# Mutating a minibinder against creatinine amidohydrolase

The target is creatinine amidohydrolase from Clostridia.

Target sequence: MRNLFYQNWTTASRNIRESEGVLLTLGSVEEHGLHLPLGTDTILAHAFAQEICEREDMYYYPCITYGQVWSAREFESTISISPACLENYCLQAVESVMRASPRRIILYSFHNGNHKVIEEVLRTLADRGTGDHVYHMKAAGIEKKAGHILTTPLWNGSVWHAGELETSLMLYVKEELVDMKAVTTEFPPVPLLYGKKPVPWRTFIESGAFGDASAATAEKGRELFELICRELQEQIRCIKEGENYERN

Starting binder: GFTLAEILEEYIEQRENMNKLFLKAYKKNDKADRKRLIKNLKIFYESYVKRLKKLAEEDEDDDVDEALEDFKESYEEMLEEMKEVDEEDEEN

In silico complex, binder last:
């Protein structure tokens, strides 16, 4: 059992000290169209944490569930935490975990909106001189690396939100929470200033789901899950190699 | 104008991506994916037509009307090419 949430404090402390490190994940409570639950990012972050920690001899805490969701925050029931609040929350969690003397603390967010907040946490720790073994990992470029699996267009070439990619993952990880009868297909034109300034999604997409998730399958989900796991393991390998380089 | 040129450039880029996916589905002999992509192309086209029609209402510009006709012809040609490939494969 790699989930620290279910361990008493003495068992958890020993496991942390004897392992390769601790994984702290971030998710969100965010609209995911009509067919996926608000917790999609959190559910997927947990599934990756469970698998990665088993493969890498690490342990994980429960996911930090409420994330930063600027783009979709105008969809009802979406919850967005300000970057400053989330940064402070994460910073305190990391500093608390440090008391157990883990070999590494790795932050991972499946939800993209948290990435800049994580980077600010790392900078704050560096400024304090306490972040030597605190890292951020992410499976960058998955949209391109998944090209042999995905069969529908990504919005604006890179956006997979609530589309084929995420729906396939959820069909693999938590099928009972996916309502394929409610899938929509939406390809809104890219707003003219998109990429030049922030554009709220509520102004140009009706369902909150980009693309055509009807192509999603659990088998694609299995392939995508494995692809992402391998990318995350590569990030952990790079971290360990970087530590060795700095010692030498 | 400037706005029209940006809409046309983006439409062409996205349409090219859809065509690449259709060719990939054809090479894999995946009939369900080909039919899905034909439907995706229609939805994509209709959304851009709606954007251009809104621009035409706000700005009486013959260039926008010409773009709408070009969009229609280009869409119909691509749709016919995709349907011809799909029909030939079903007969074999």
């Amino acid at each position: 059992m790699r989930n620290l949430f279910y361990q008493n404090w003495t068992t958890a402390s020993r496991n942390i000290r004897e392992s390769e490190g601790v994984l702290l994940t971030l998710g969100s409570v965010e609209e995911h169209g009509l067919h996926l639950p608000l917790g999609t990012d959190t559910i997927l972050a947990h599934a990756f944490a469970q698998e990665i920690c088993e493969r890498e001899d690490m342990y994980y805490y429960p996911c930090i569930t409420y994330g930063q969701v600027w783009s979709a925050r105008e969809f009802e029931s979406t919850i967005s935490i300000s970057p400053a609040c989330l940064e402070n929350y994460c910073l305190q969690a990391v500093e608390s975990v440090m008391r157990a003397s883990p070999r590494r603390i790795i932050l991972y967010s499946f939800h993209n909106g948290n990435h800049k907040v994580i980077e600010e946490v790392l900078r704050t720790l560096a400024d304090r001189g306490t972040g030597d073994h605190v890292y951020h990992m992410k499976a960058a470029g998955i949209e391109k690396k998944a090209g042999h699996i995905l069969t529908t267009p990504l919005w604006n070439g890179s956006v997979w939100h609530a589309g084929e990619l995420e729906t396939s993952l959820m069909l693999y990880v938590k099928e009972e929470l996916v309502d394929m009868k409610a899938v929509t297909t939406e390809f809104p034109p890219v707003p003219l200033l998109y990429g030049k300034k922030p554009v709220p999604w509520r102004t140009f997409i009706e369902s909150g789901a980009f693309g055509d998730a009807s192509a999603a399958t659990a088998e694609k989900g299995r392939e995508l899950f494995e692809l992402i796991c391998r990318e995350l393991q590569e990030q952990i390998r790079c971290i360990k190699e970087g530590e060795n380089y700095e010692r030498n | 104008g400037f706005t029209l040129a940006e809409i046309l450039e983006e439409y062409i880029e996205q349409r090219e991506n859809m065509n690449k996916l259709f060719l990939k589905a054809y090479k894999k002999n995946d009939k369900a994916d080909r039919k899905r992509l034909i439907k995706n192309l229609k939805i994509f086209y209709e959304s851009y037509v709606k954007r251009l029609k809104k621009l035409a209402e706000e700005d009486e510009d013959d260039d926008v009307d010409e773009a709408l006709e070009d969009f229609k012809e280009s869409y119909e040609e691509m749709l016919e090419e995709m349907k011809e490939v799909d029909e030939e494969d079903e007969e074999n």

All structures and binding changes described here are computational predictions, with no measurement to confirm them.

## Glu91Lys

The first mutant reverses the charge of Glu91, which sits in the binder's third helix and makes no lasting contact with the target. It performs on a par with the starting design in silico, so that design remains the current lead. Lysine does not engage the target either, which probably explains the indifference.

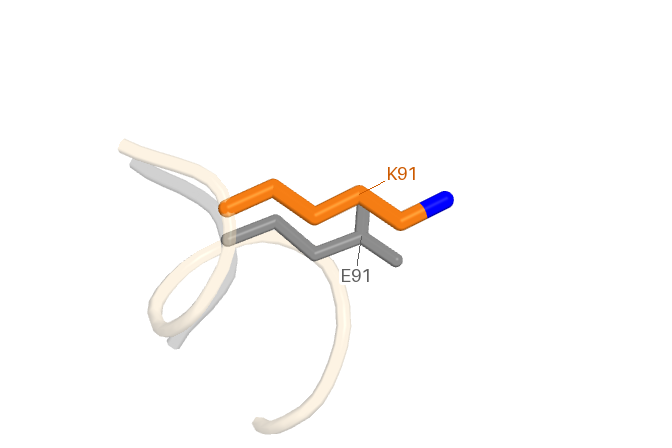
Glu91Lys, with the old side chain gray and the new one orange; target residues, otherwise blue, are too distant to appear. Only one of the repeated predictions is pictured each time, with dashes for its possible hydrogen bonds; the text follows the consensus of the predictions, so the two can differ.

## Glu10Leu and Gln14Leu

Two polar residues in the binder's first helix become leucine. Glu10 rests against target Val190 and hydrogen-bonds to its backbone, while Gln14 grazes target Leu154, Asn156 and Gly157.

The pair underperforms badly in silico. Leu10 still meets Val190, but its side chain cannot hydrogen-bond, and Leu14 finds no stable partner. Losing polar groups near the target's backbone may be costly, though neither mutation can be blamed alone.

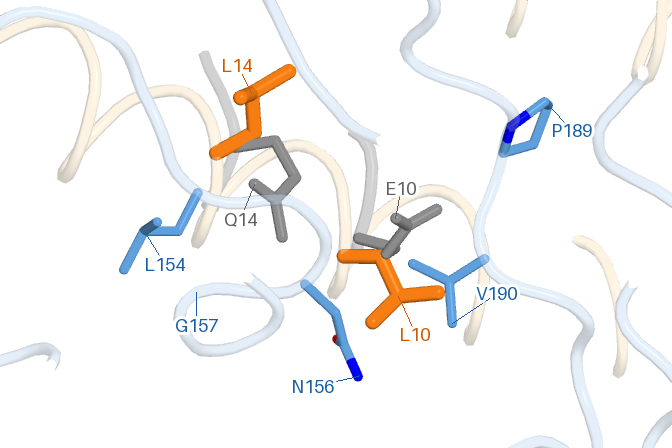
Glu10Leu and Gln14Leu beside target Leu154, Asn156, Gly157, Pro189 and Val190.

## Thr3Glu and Asn17Asp

This mutant adds two acidic side chains. Thr3, in the binder's opening loop, leans on target Leu192, and Asn17, in the first helix, brushes target Pro153.

It outperforms the current lead in silico, and both mutations carry forward. Glu3 keeps the Leu192 contact, while Asp17 skims target Gly157. Elsewhere, binder Gln14 and Tyr48 gain hydrogen bonds to the target backbone at Asn156 and Val190, and binder Phe44 settles against target Phe187. The benefit may therefore come from better overall seating.

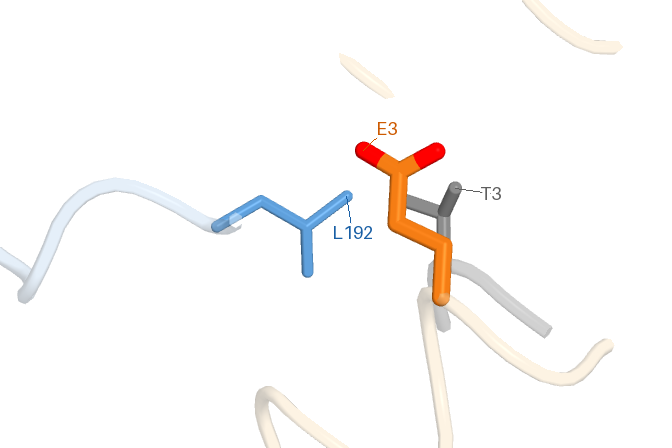
Thr3Glu next to target Leu192.

## Leu37His

Leu37, in the binder's second helix, only just reaches target Thr151 and Pro153. With histidine there, the design underperforms by a wide margin in silico.

His37 hydrogen-bonds to the Thr151 backbone, but the bonds just gained by binder Gln14 and Tyr48 disappear. A rigid, polar ring may fit this spot only at the expense of other contacts.

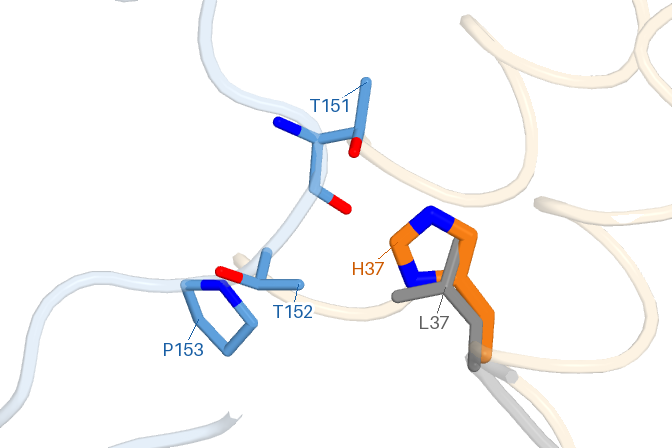
Leu37His with target Thr151, Thr152 and Pro153.

## Asn40Ser

Serine shortens the binder's second-helix Asn40, which lies against target Phe187 and Asp212 and hydrogen-bonds to the latter. In silico, the mutant underperforms.

Ser40 retains the hydrogen bond and the Phe187 contact but no longer fits snugly against Asp212. Binder Arg36 also lets go of target Asp212 and Ser214, suggesting that asparagine helps organize this polar cluster.

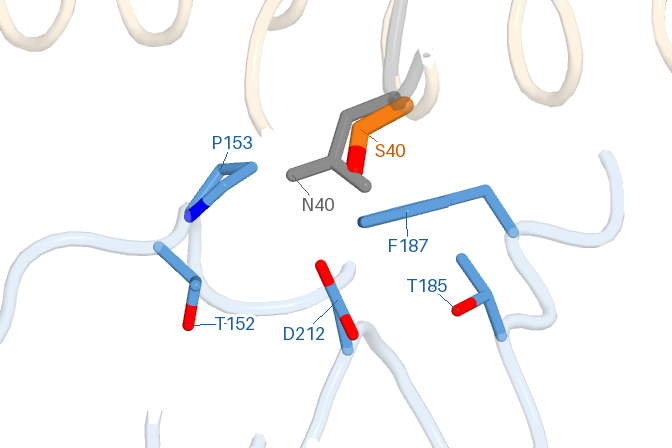
Asn40Ser among target Thr152, Pro153, Thr185, Phe187 and Asp212.

## Tyr48Leu

Farther along the second helix, binder Tyr48 covers target Pro189 and hydrogen-bonds to the backbone of target Val190. Its leucine replacement underperforms in silico.

Leu48 still touches the proline but has no hydroxyl for the bond. Binder Glu10 bonds to Val190 instead, while binder Gln14 loses its link to target Asn156. Aromatic rings often pair well with proline, which may add to tyrosine's advantage.

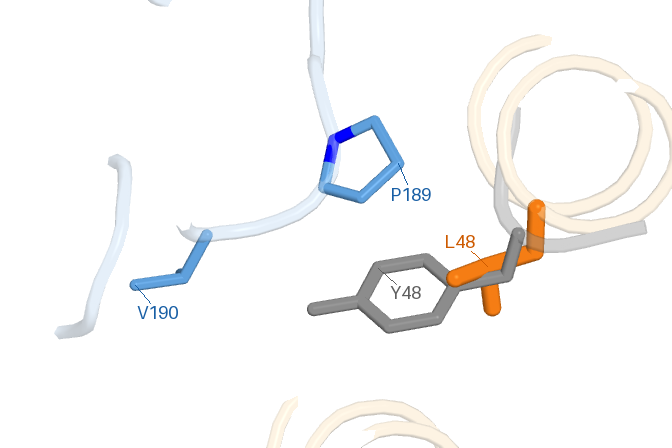
Tyr48Leu beside target Pro189 and Val190.

## Asn40Arg

Binder Asn40, the partner of target Phe187 and Asp212, now becomes a long, positively charged arginine. The result underperforms severely in silico.

No reliable bound arrangement emerges, so there are no new contacts to interpret. Arginine could in principle pair with the aspartate, but it may simply be too large for the space.

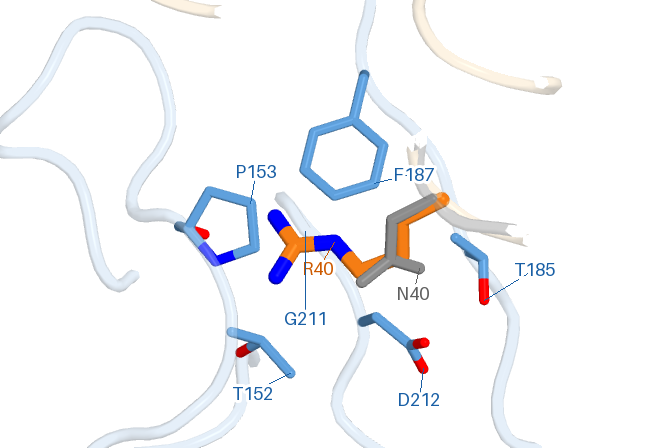
Asn40Arg laid onto the current lead's pose, near target Pro153, Phe187, Gly211 and Asp212.

## Ile38Val

Valine trims one carbon from Ile38, a second-helix binder residue with no consistent target partner. The mutant ties with the current lead in silico and is not kept. Val38 also stays clear of the target, as fits a conservative change outside the interface.

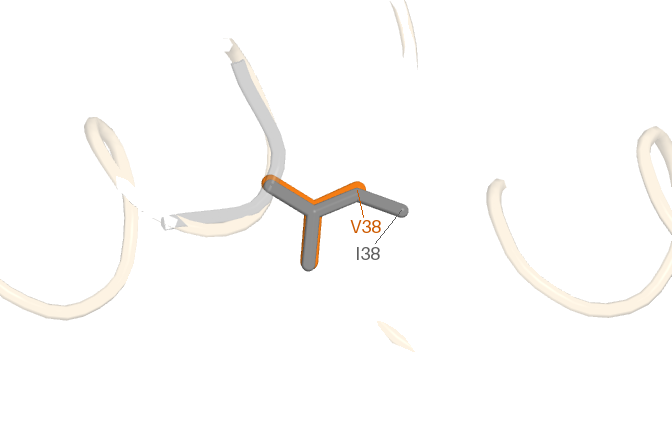
Ile38Val, with no target residue near enough to draw.

## Glu10Tyr and Phe44Ile

The binder gains an aromatic ring in its first helix and gives one up in its second. In the current lead, Glu10 touches target Val190 and Phe44 touches target Phe187.

Performance in silico is essentially unchanged, and the current lead stays. Both replacements keep the same partners, although binder Gln14 and Met18 each lose a contact. The positions may be tolerant, or the two effects may cancel.

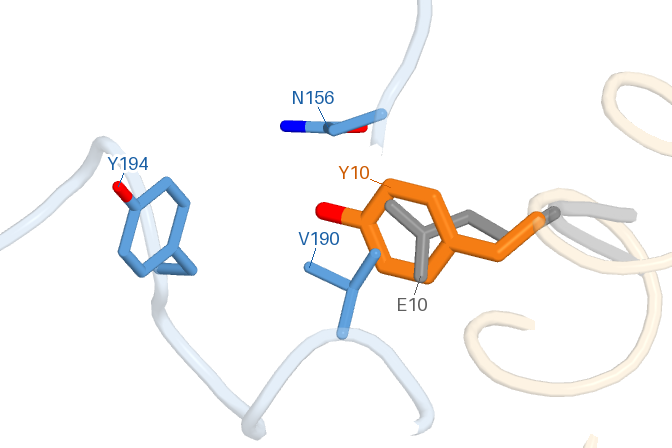
Glu10Tyr with target Asn156, Val190 and Tyr194.

## Arg36His

From the binder's second helix, Arg36 lies along target Asp212 and Ala215 and hydrogen-bonds to target Ser214. Swapping in histidine gives a mutant that underperforms in silico.

His36 nevertheless hydrogen-bonds to Asp212 and Ser214, and binder Lys39 adds a salt bridge to Asp212. Binder Met18 does part from target Phe187, but the contacts offer no clear explanation.

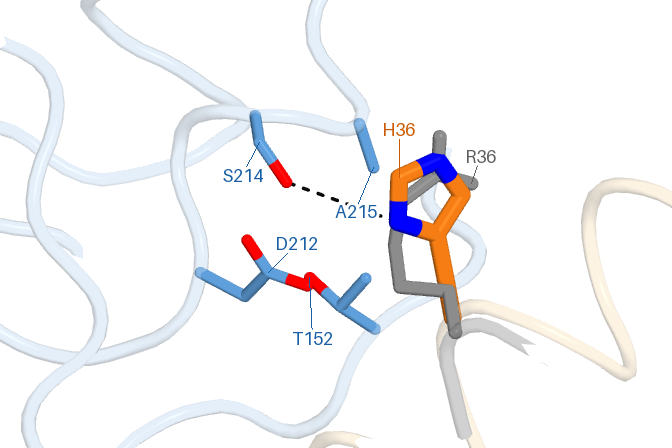
Arg36His facing target Thr152, Asp212, Ser214 and Ala215.

## Leu37Met and Tyr48Met

Methionine replaces both binder Leu37, which grazes target Thr151 and Pro153, and binder Tyr48, which engages target Pro189 and Val190. The double mutant underperforms in silico.

Met37 makes closer contact with target Thr152 and Pro153. Met48 keeps Pro189 but drops the Val190 hydrogen bond, just as leucine did. That parallel points toward the missing tyrosine, though the effect of Met37 is not isolated.

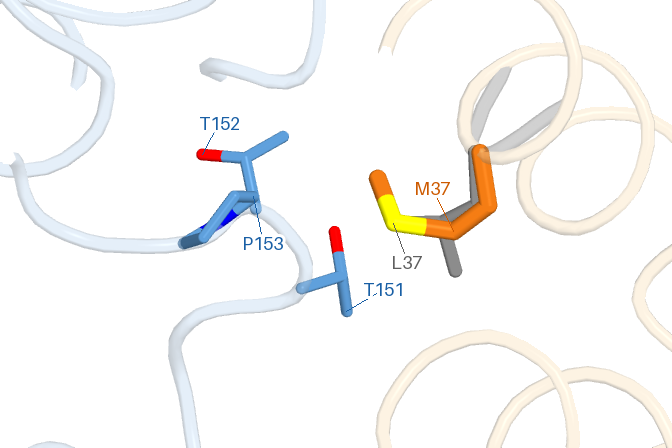
Leu37Met alongside target Thr151, Thr152 and Pro153.

## Glu10Ala

Binder Glu10, resting on target Val190, is cut back to alanine. This mutant outperforms in silico and becomes the current lead.

A methyl group is enough to keep the Val190 contact, and binder Leu37 now presses against target Pro153. Glutamate was no longer hydrogen-bonding to the target here, so a small, helix-favoring residue may do the same job without holding a charge beside a nonpolar group.

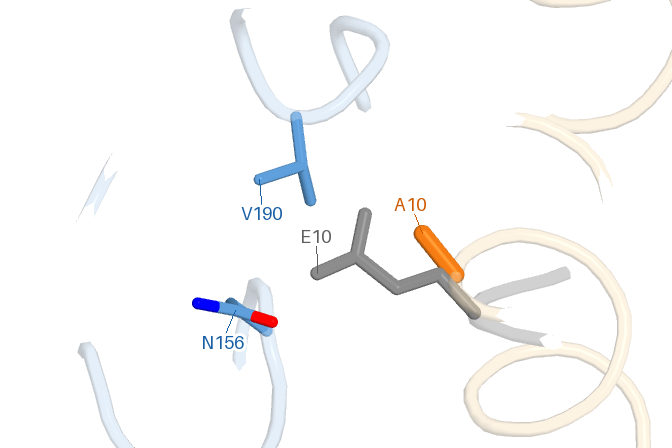
Glu10Ala near target Asn156 and Val190.

## Arg36Ile

Next, nonpolar isoleucine replaces binder Arg36 at its site on target Asp212, Ser214 and Ala215. The two designs are about level in silico, so arginine stays.

Ile36 holds only Ala215. New polar contacts may compensate: binder Lys39 forms a salt bridge with Asp212, and binder Lys24 and Asp33 hydrogen-bond to target Leu150 and Thr151.

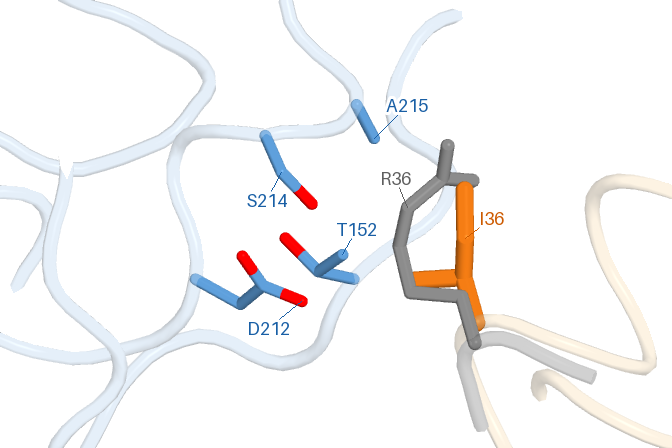
Arg36Ile with target Thr152, Asp212, Ser214 and Ala215.

## Glu3Ile and Ile43Ser

Binder Glu3, touching target Leu192, becomes nonpolar, while second-helix Ile43, touching target Thr185, becomes small and polar. Together they underperform in silico.

Ile3 stays on Leu192, but binder Phe2 slips off it, and Ser43 scarcely reaches target Thr185 and Phe187. Weaker nonpolar packing at either site could be responsible.

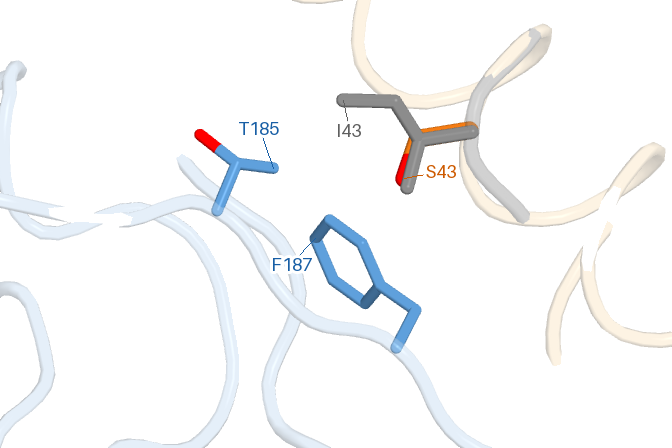
Ile43Ser beside target Thr185 and Phe187.

## Leu21Tyr

Leu21, in the binder's first helix, nestles against target Thr151, Thr152 and Pro153. With the larger tyrosine, the design outperforms in silico and takes over as the current lead.

Tyr21 meets target Gly157 instead, and the binder shifts. Its Ile7 and Tyr11 now reach target Leu192 and Pro189, and its Gln14 hydrogen-bonds to the backbone of target Val190. Binder Glu3, Glu6 and Ala10 give up contacts. The gain probably reflects this new seating as well as the ring itself.

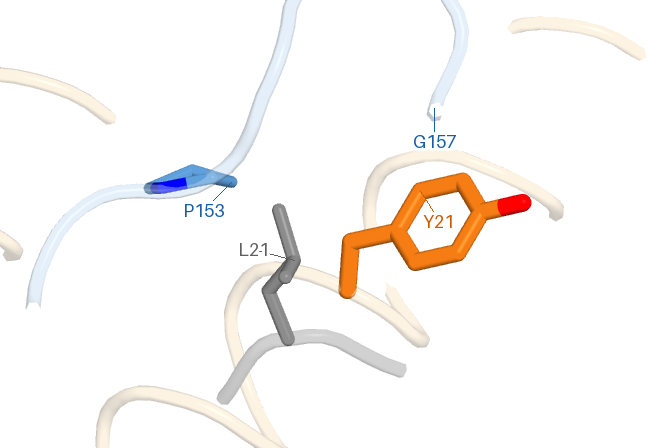
Leu21Tyr near target Pro153 and Gly157, with the old binder laid onto the new pose.

## Arg36Phe and Ser47Lys

In the shifted pose, binder Arg36 forms a salt bridge with target Asp212 and a hydrogen bond with target Ser214. Ser47, on the same helix, bonds to the backbone of target Phe187. They become phenylalanine and lysine.

The mutant underperforms heavily in silico. Phe36 lies against target Thr152 and Ala215, and Lys47 against Phe187, but neither keeps the polar links. Binder Lys39 steps in at Asp212 and Ser214, apparently without making up for the combined loss.

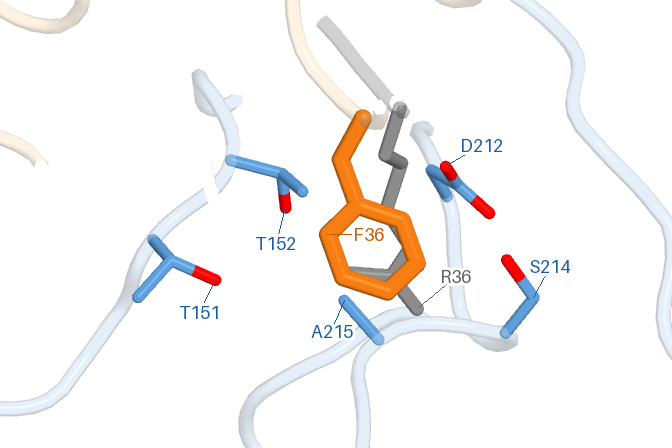
Arg36Phe among target Thr151, Thr152, Asp212, Ser214 and Ala215.

## Phe22Gln

Glutamine replaces Phe22, whose ring extends from the binder's first helix onto target Pro153. In silico, this change underperforms.

Gln22 makes no lasting target contact, and binder Tyr21 leaves target Gly157 for Thr152 and Pro153. The proline seems better served by phenylalanine's broad, nonpolar face.

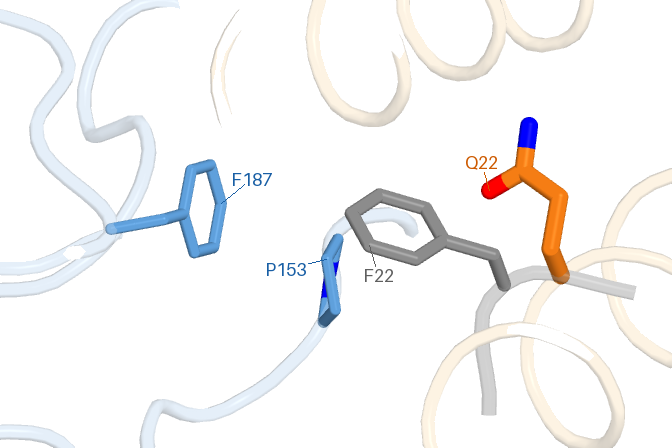
Phe22Gln with target Pro153 and Phe187.

## The final design: Thr3Glu, Glu10Ala, Asn17Asp and Leu21Tyr

The best design carries these four mutations. It far outperforms the starting binder in silico, and its interface is predicted with confidence.

Final binder: GFELAEILEAYIEQREDMNKYFLKAYKKNDKADRKRLIKNLKIFYESYVKRLKKLAEEDEDDDVDEALEDFKESYEEMLEEMKEVDEEDEEN

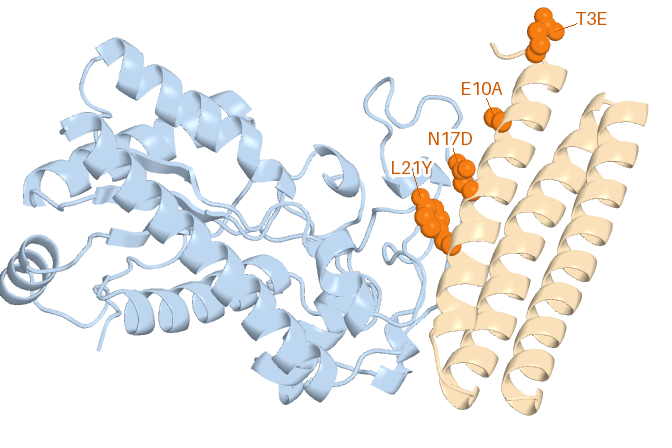
The final complex, with the target pale blue, the binder pale orange and the mutated side chains as orange spheres.

## What this target wants from a binder

The predictions favor nonpolar and aromatic side chains spread across the target's loops. Binder Met18, Phe22 and Leu37 gather around target Pro153, while binder Met18 and Phe44 meet target Phe187, and binder Ile43 covers target Thr185. Binder Tyr11 and Tyr48 share target Pro189, and binder Phe2 and Ile7 share target Leu192. Tyrosine is preferred to leucine at position 21, and alanine to glutamate at 10, although the latter comparison predates the shift in pose.

They also favor polar groups of the right reach: binder Asn40 at target Asp212, and binder Gln14 and Ser47 along the target's backbone. Binder Arg36 joins the Asp212 cluster, though isoleucine does about as well in the earlier pose.

The changes to avoid are serine or arginine at 40, histidine at 36 or 37, and the loss of the aromatic ring at 22 or 48. Replacements at 14, 43 and 47 also deserve caution, but they appear only in double mutants. A new hydrogen bond alone does not ensure stronger predicted binding, so each mutation is best judged by what happens across the whole interface.